Improving a minibinder against the phage T4 late transcription coactivator

The target is the late transcription coactivator of Enterobacteria phage T4: MTQFSLNDIRPVDETGLSEKELSIKKEKDEIAKLLDRQENGFIIEKMVEEFGMSYLEATTAFLEENSIPETQFAKFIPSGIIEKIQSEAIDENLLRPSVVRCEKTNTLDFLL

The starting binder has 75 residues: GKVSKEEREELIKRLSKILELVKRYLGDSELYRRARREILLFQVLGGLISPEDFREAKEFFRYLVEKLAEKIRSQ

The predicted pose of the binder on its target:
């Protein structure tokens, strides 16, 4: 999938679509957003591979390059990349003998 | 003790608010890059953040504000 310009997309809901047609369009829009997030993930993976960046570094660079606030990352960054950032942070703590090690990492609530 | 969700979110909010000023006055500096990484990392880790990491982040934020103020005054 190639990036395509948002300038090619007209605002929706000006067409008088039926409730069923609006539901189908909403689903297609959500699928397109999911695929766009996956493409962003592939770009980030390439940055890690080609430039030797950490996933944290590559993701922050991606957000900056695209003028995306870091507070809005969840709309643009796929969960697979987020999981790798988390794993890097945990592995770094395991390599250092320090009091900063996270001892209670067994709750899924930290993802919310 | 434990770092509450409210405390984490407040620090992230404060860092995020000054990030544009940091870029404008300190440029694409290591301070700016660290601030960006801290914002993302703390959101991603959430409750996994240790009190020590949180304390260090607050000290970094204070240092960042001081450097920003120095730069603005020196114009």
């Amino acid at each position: 999938m190639t990036q395509f310009s948002l300038n090619d997309i007209r605002p929706v809901d000006e067409t008088g679509l039926s409730e069923k047609e609006l539901s189908i369009k909403k689903e297609k829009d959500e699928i397109a957003k999911l695929l766009d997030r996956q493409e962003n993930g592939f770009i980030i993976e390439k940055m890690v591979e080609e430039f030797g960046m950490s996933y944290l570094e590559a993701t922050t660079a991606f957000l900056e390059e695209n003028s995306i606030p870091e507070t809005q990352f969840a709309k643009f960054i796929p969960s697979g990349i987020i999981e790798k950032i988390q794993s890097e942070a945990i592995d770094e703590n395991l390599l250092r003998p320090s009091v900063v090690r996270c001892e209670k990492t067994n709750t899924l609530d930290f993802l919310l | 003790g434990k770092v509450s969700k409210e405390e984490r979110e407040e620090l992230i909010k404060r860092l995020s608010k000054i990030l544009e000023l940091v870029k404008r006055y300190l440029g694409d500096s290591e301070l700016y890059r660290r601030a960006r990484r801290e914002i993302l990392l703390f959101q991603v880790l959430g409750g996994l953040i240790s009190p020590e990491d949180f304390r260090e982040a607050k000290e970094f934020f204070r240092y960042l504000v001081e450097k920003l103020a120095e730069k603005i005054r020196s114009q």

Every effect below comes from comparing predicted interfaces, so structures and outcomes alike are computed rather than measured.

Would a binder with Q43->E and L48->M be expected to bind the target better or worse than the starting design?

Prediction: Neither; about the same. On the binder's second helix, E43 keeps the contact with target F73 and trades a hydrogen bond to the backbone of target E70 for contact with T71. In the following loop, L48 only grazes target I90, whereas M48 rests on Q86. Despite a new salt bridge from binder D53 to target R96, the starting design remains the running best.

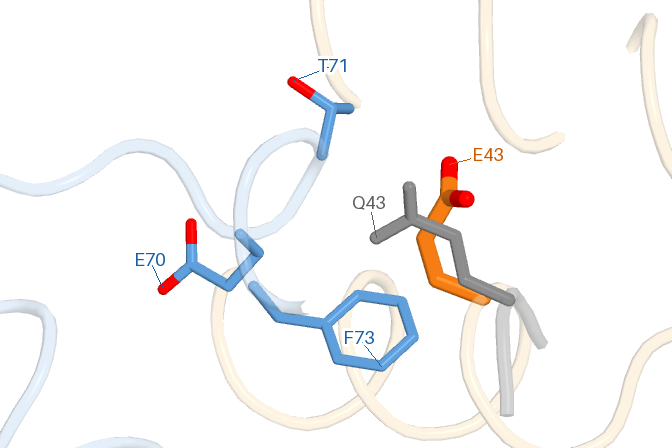
Q43->E beside target E70, T71 and F73, with the old side chain in gray, the new one in orange and target residues in blue. These views use one predicted model apiece and draw its polar contacts as dashes; the discussion ignores those that don't recur across predictions.

If we introduce L48->M alone, should we expect the binder to improve?

Prediction: No, expect no meaningful change. Methionine again reaches target Q86. Binder E52 gains a salt bridge to target R101, while binder K23 and Y32 lose their polar links to target E64, so gains and losses may cancel. The change is not kept.

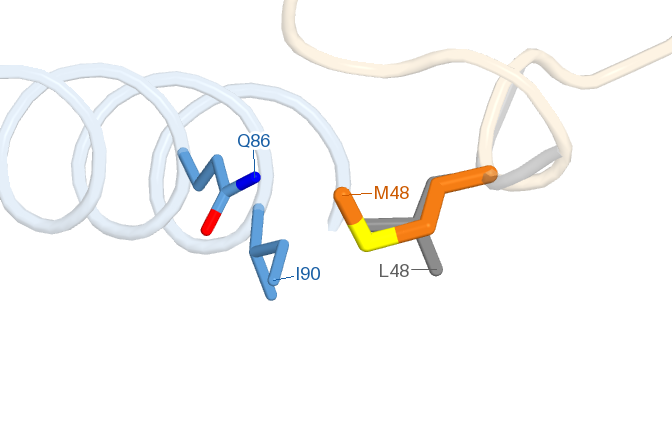
L48->M near target Q86 and I90, with the old binder laid onto the new pose.

What is the best estimate of whether Q43->E alone strengthens, weakens or preserves binding?

Prediction: Preserves it, by this estimate. Glutamate lacks the amide hydrogen that glutamine can donate to the backbone of target E70, but it has the same reach and lies against target T71 and F73. That hydrogen bond seems dispensable, though new salt bridges from binder D53 and E56 to target R96 may compensate. The running best stands.

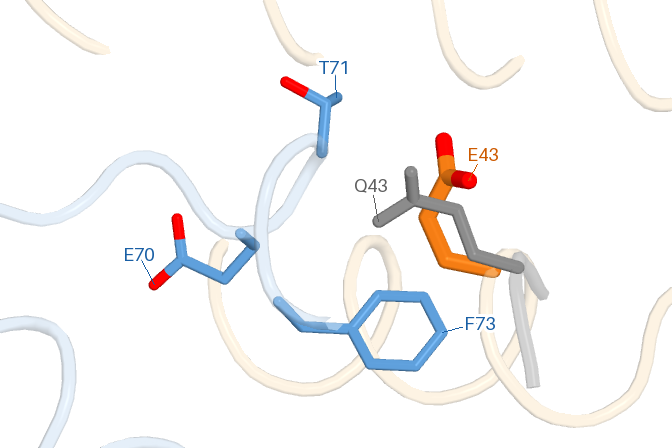
Q43->E with target E70, T71 and F73.

What's the verdict on L48->E together with L68->V?

Prediction: Neutral, with modelled binding unchanged. Neither E48 in the binder's loop nor V68 in its third helix holds a steady contact with the target. The pose shifts, bringing binder L41 and L45 against target L95 but also placing binder D28 near the similarly negative target E64. Neither change is kept.

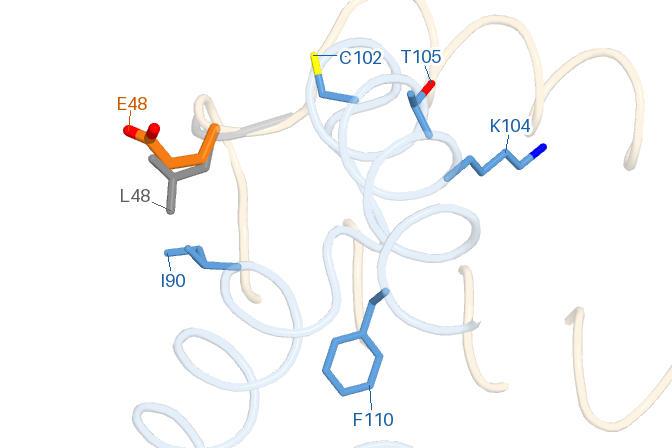
L48->E with target I90, C102, K104, T105 and F110.

Do L40->N and L48->Q together weaken or strengthen the binder's predicted grip?

Prediction: They probably weaken it. Binder L40, on the second helix, sits among target L56, T59, T60, L63 and F73, a largely nonpolar patch that would plausibly suit asparagine poorly. The new design cannot be placed reliably on the target, however, and the two changes are not separated. Both are dropped.

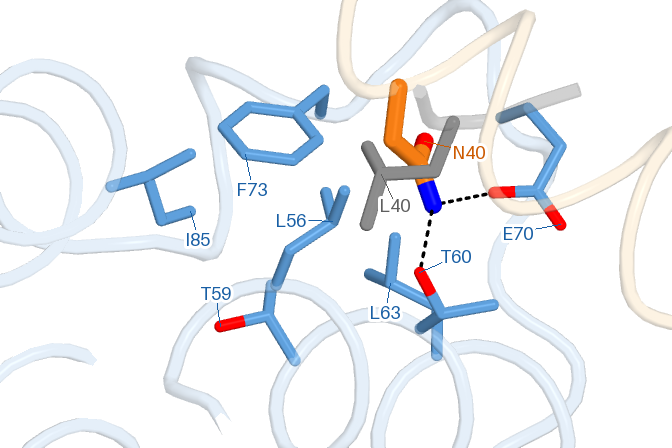
L40->N among target L56, T59, T60, L63, E70, F73 and I85.

Does Q43->V combined with L48->S disrupt the binder's modelled association with the target?

Prediction: Yes, association is disrupted. Short, branched valine cannot offer the hydrogen bond that binder Q43 makes to target E70, and may fit less well against target F73. No dependable pose emerges to check this, and the serine may share the blame. The starting design stays.

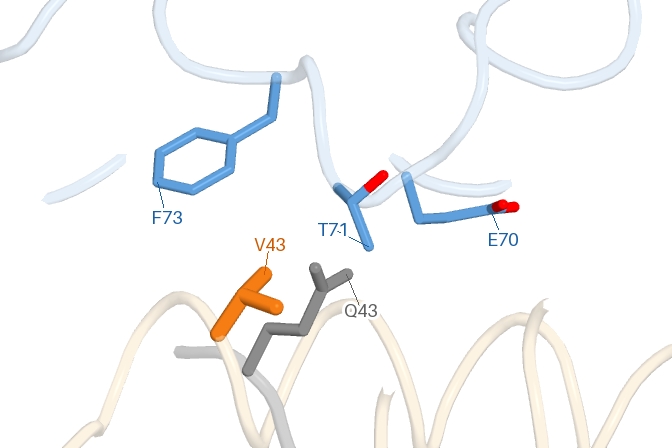
Q43->V with target E70, T71 and F73.

Would the design with K2->P and A69->E be expected to bind better or worse than the running best?

Prediction: Far better. Binder position 2 lies in the opening loop and position 69 in the third helix, and neither steadily touches the target before or after, so the contacts do not explain the gain. An effect on the binder's own conformation is possible. Both changes enter the running best.

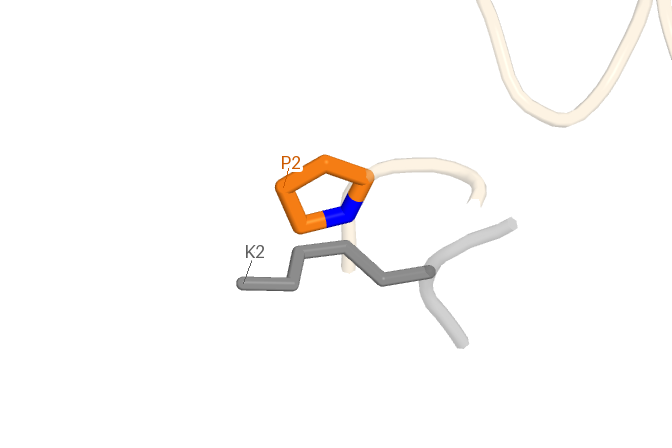
K2->P, with no target residue close enough to be drawn.

If we introduce S16->E and L48->M, should we expect the binder to improve?

Prediction: Yes, improvement is expected. On the binder's first helix, S16 hardly reaches target T71, whereas the longer glutamate lies against it and forms a hydrogen bond. Binder M48 also makes fuller contact with target I90 than leucine does. The earlier neutral result for L48->M points toward E16, although that comparison uses a different background. Both are carried forward.

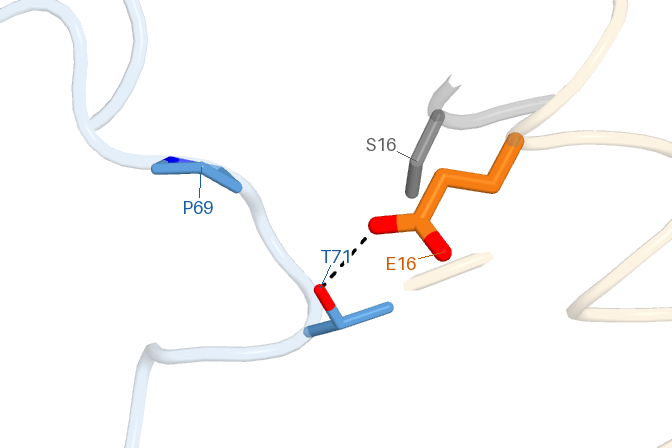
S16->E with target P69 and T71.

By the best estimate, does R36->K strengthen, weaken or preserve binding?

Prediction: Preserves it, by this estimate. Although the pose shifts, lysine on the binder's second helix forms salt bridges with target E64 and E70 just as arginine does. These acidic residues appear to accept either long, positive side chain. The running best retains R36.

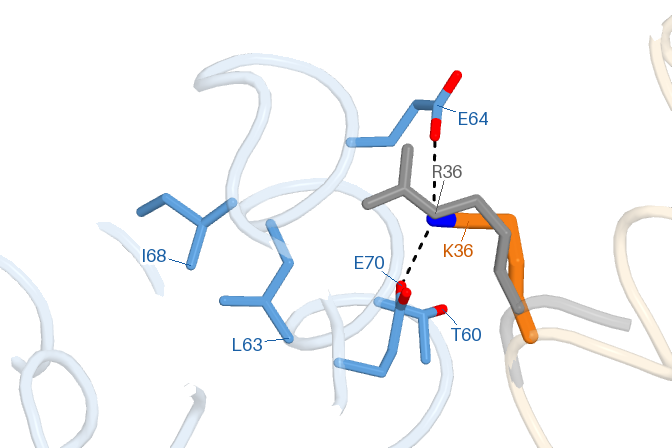
R36->K with target T60, L63, E64, I68 and E70.

What's the verdict on Q43->E paired with D53->A?

Prediction: Slightly favourable, with a small gain in modelled binding. Binder E43 stays against target T71 and F73 without the hydrogen bond to E70. On the binder's third helix, D53 touches target L95 and bonds to the backbone of R96, whereas the small, nonpolar A53 settles against L94. The pose shifts, and binder P2 meets target R96. Since Q43->E alone is neutral in the starting design, the alanine may matter more, but it is not tested alone. Both changes are kept.

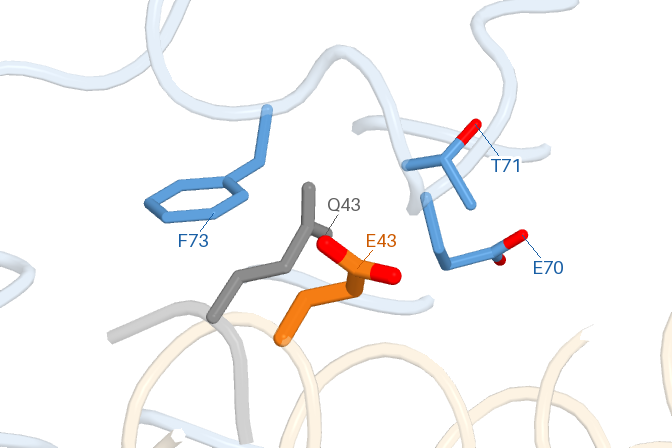
Q43->E alongside target E70, T71 and F73.

Does R37->H weaken or strengthen the predicted grip on the target?

Prediction: Neither, the grip is essentially unchanged. Histidine on the binder's second helix covers target L56, E57 and T60 as arginine does, suggesting that covering this surface matters more than carrying a full positive charge. R37 stays.

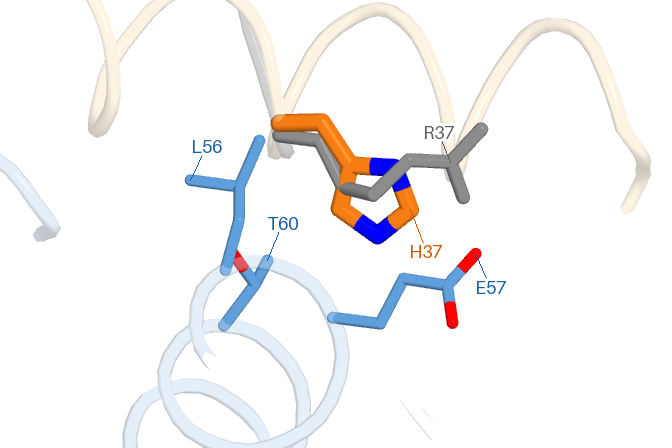
R37->H with target L56, E57 and T60.

Does E43->N disrupt the binder's computed association with the target?

Prediction: Yes, slightly. Asparagine still touches target T71 and F73, but binder E16 loses its hydrogen bond to target T71, and binder P2 and V44 lose contact with target R96 and I85 respectively. A side chain shorter by one carbon may seat the binder a little less well. The change is rejected.

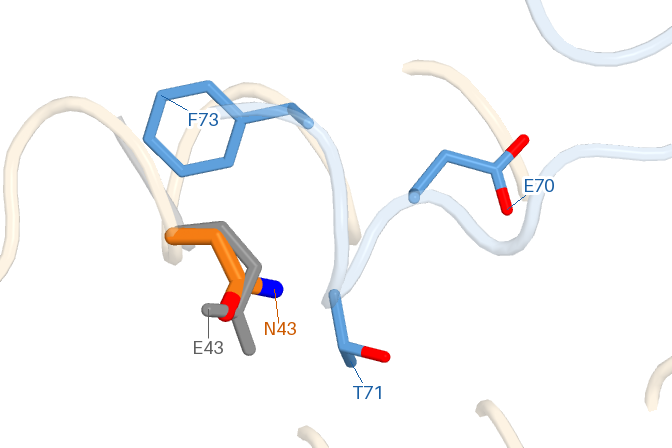
E43->N with target E70, T71 and F73.

Would the design with E9->R and L19->N be expected to bind better or worse than the running best?

Prediction: About the same. Both positions lie on the binder's first helix, without lasting target contact in either form. In a shifted pose, binder L31 and R34 reach target L111 and F110, while other contacts disappear, including the hydrogen bond from binder E16 to target T71. Neither change is adopted.

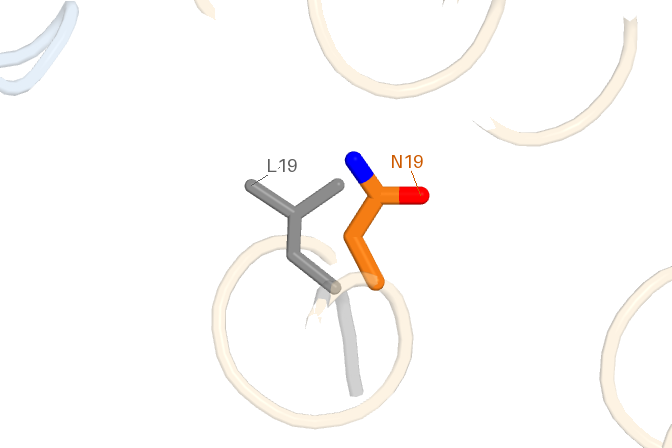
L19->N, with the old binder laid onto the new pose and no target residue close enough to be drawn.

If we introduce R37->L and E43->H, should we expect an improvement?

Prediction: No, expect a decline. Binder L37 still covers target L56, E57 and T60, and binder H43 touches target E70 as well as T71 and F73. The pose moves, though, and hydrogen bonds from binder E16 to target T71 and from binder Y32 to target E64 are lost. The new shapes may seat the helix less favourably, but neither change can be singled out. Both are discarded.

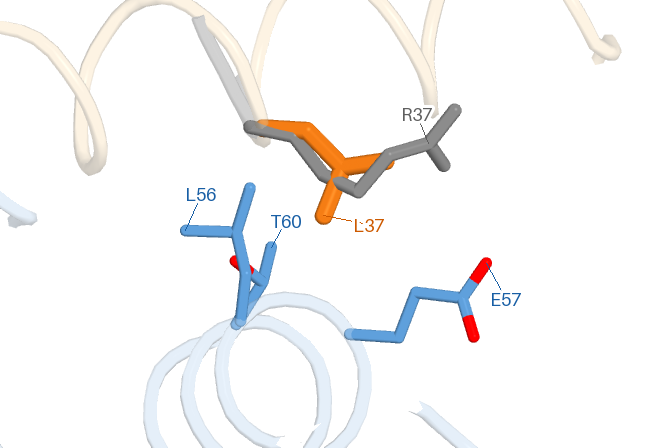
R37->L with target L56, E57 and T60, the old binder laid onto the new pose.

What is the best estimate of whether R36->N with R37->S strengthens, weakens or preserves binding?

Prediction: Weakens it greatly, by this estimate. Binder N36 still touches target E64 and E70 but, being neutral, loses the salt bridge to E70. Binder S37 gains a hydrogen bond to target T60 yet no longer reaches E57. Given that K36 and H37 are each tolerated, the likely cost is lost charge at 36, lost bulk at 37, or both. The arginines remain.

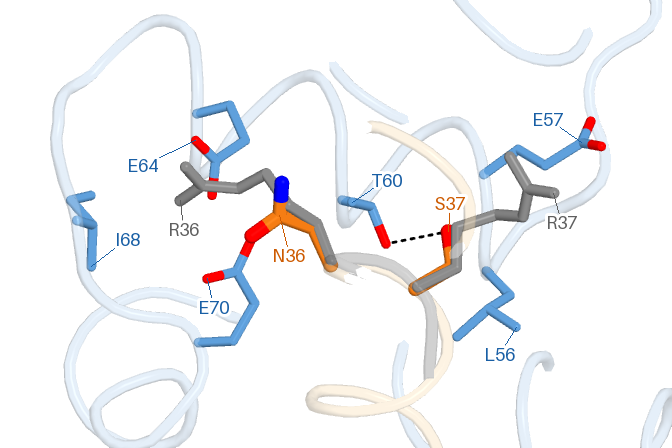
R36->N and R37->S with target L56, E57, T60, E64, I68 and E70.

What's the verdict on F61->H?

Prediction: Favourable, as modelled binding improves. Neither ring at this position on the binder's third helix makes a steady target contact, and binder Y32 actually loses its hold on target E64. The contacts leave the gain unexplained. H61 joins the running best.

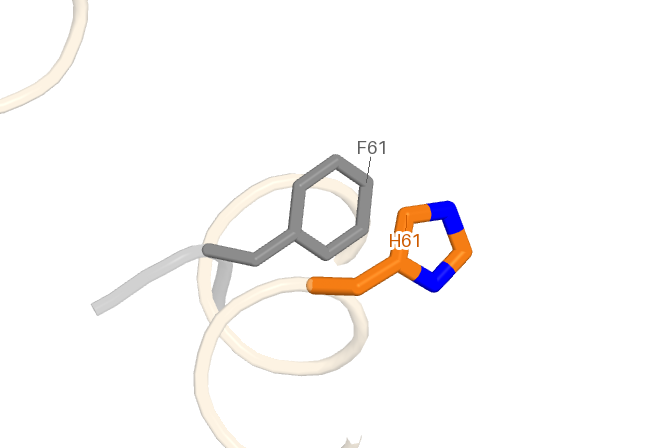
F61->H, with no target residue near enough to be drawn.

Do D28->K and F42->I weaken or strengthen the binder's predicted grip?

Prediction: They strengthen it slightly. In the loop before the binder's second helix, D28 puts a negative charge near target E64, and lysine turns that likely repulsion into a salt bridge. Binder position 42, on the second helix, has no steady target contact with either side chain. The charge reversal is the more visible explanation, but no design isolates it. Both changes are carried forward.

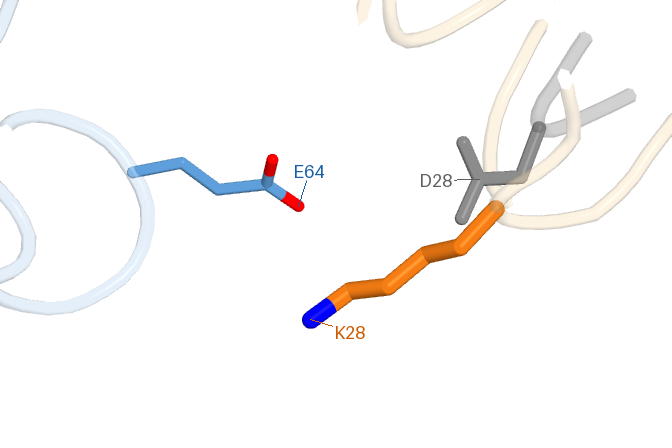
D28->K with target E64.

Does V44->T together with I49->W disrupt the modelled association?

Prediction: No, association is essentially unaffected. On the binder's second helix, threonine has much the same shape as valine and stays against target F73, I82 and I85, while its backbone forms a hydrogen bond to target Q86. In the binder's loop, W49 merely brushes target L94 to R96, much as isoleucine does, so its bulk finds little use. Neither change is kept.

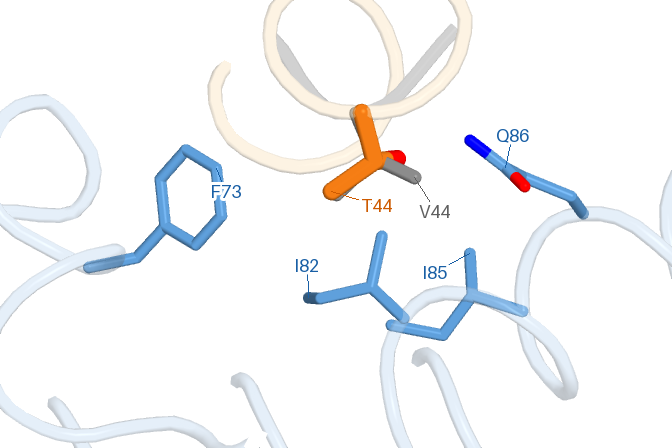
V44->T with target F73, I82, I85 and Q86.

Would the design with E43->Q and M48->L be expected to bind better or worse than the running best?

Prediction: Neither; about the same. Binder Q43 recovers its hydrogen bond to the backbone of target E70. Binder L48, like methionine, touches target V99 and pairs backbone to backbone with target R96, a bond that needs no particular side chain. The original residues seem interchangeable with their replacements, and the running best stands.

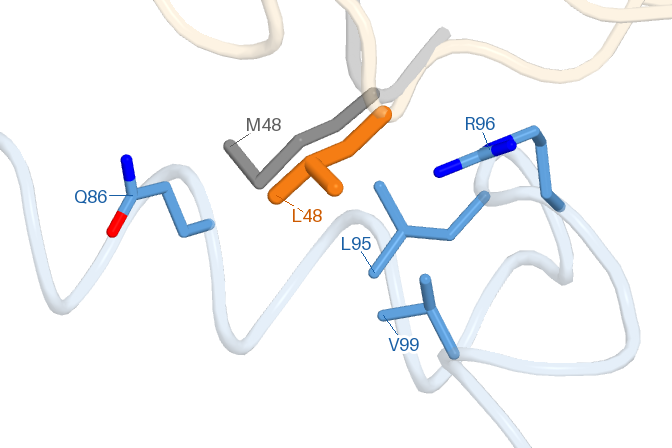
M48->L with target Q86, L95, R96 and V99.

The best design overall carries K2->P, S16->E, D28->K, F42->I, Q43->E, L48->M, D53->A, F61->H and A69->E. Its interface is confidently modelled, and it is predicted to bind far better than the starting design.

Its sequence is: GPVSKEEREELIKRLEKILELVKRYLGKSELYRRARREILLIEVLGGMISPEAFREAKEFHRYLVEKLEEKIRSQ

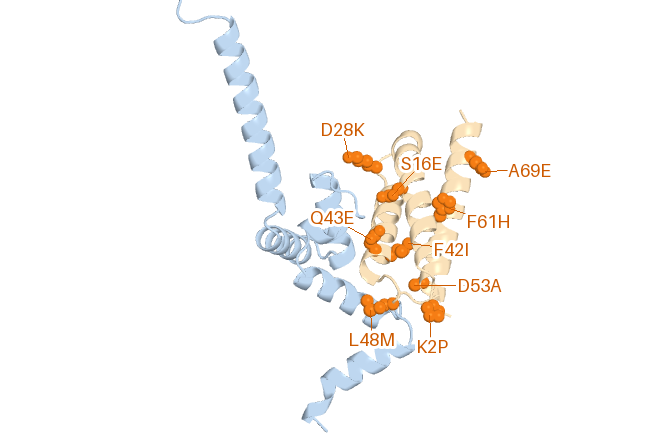
The whole final complex, with the target in pale blue, the binder in pale orange and side chains that differ from the start as orange spheres.

What, then, does this target want from a binder? The predictions favour a second helix that lays nonpolar L40, L41, V44 and L45 across the target surface formed by L56, L63, F73, I82, I85 and A89, with the similarly shaped threonine tolerated at 44. Beside this core they favour a long, positive side chain at binder 36 facing target E64 and E70, arginine or histidine at 37, and the reach of glutamine or glutamate at 43.

Around the edges, the favoured designs place binder E16 by target T71, binder K28 by target E64 and a small alanine at binder 53 against target L94, though each arrives with another change. The binder's loop from 47 to 50 makes backbone hydrogen bonds to target L94 and R96, with either leucine or methionine at 48. The predictions also favour binder P2 with E69, and H61, for reasons the contacts do not reveal.

They weigh against shrinking binder 36 and 37 together to short neutral residues, and mildly against asparagine at 43. On the less certain evidence of paired changes, it is also best to avoid valine or histidine at 43, leucine at 37, a negative charge at 28 and, probably, asparagine in place of L40.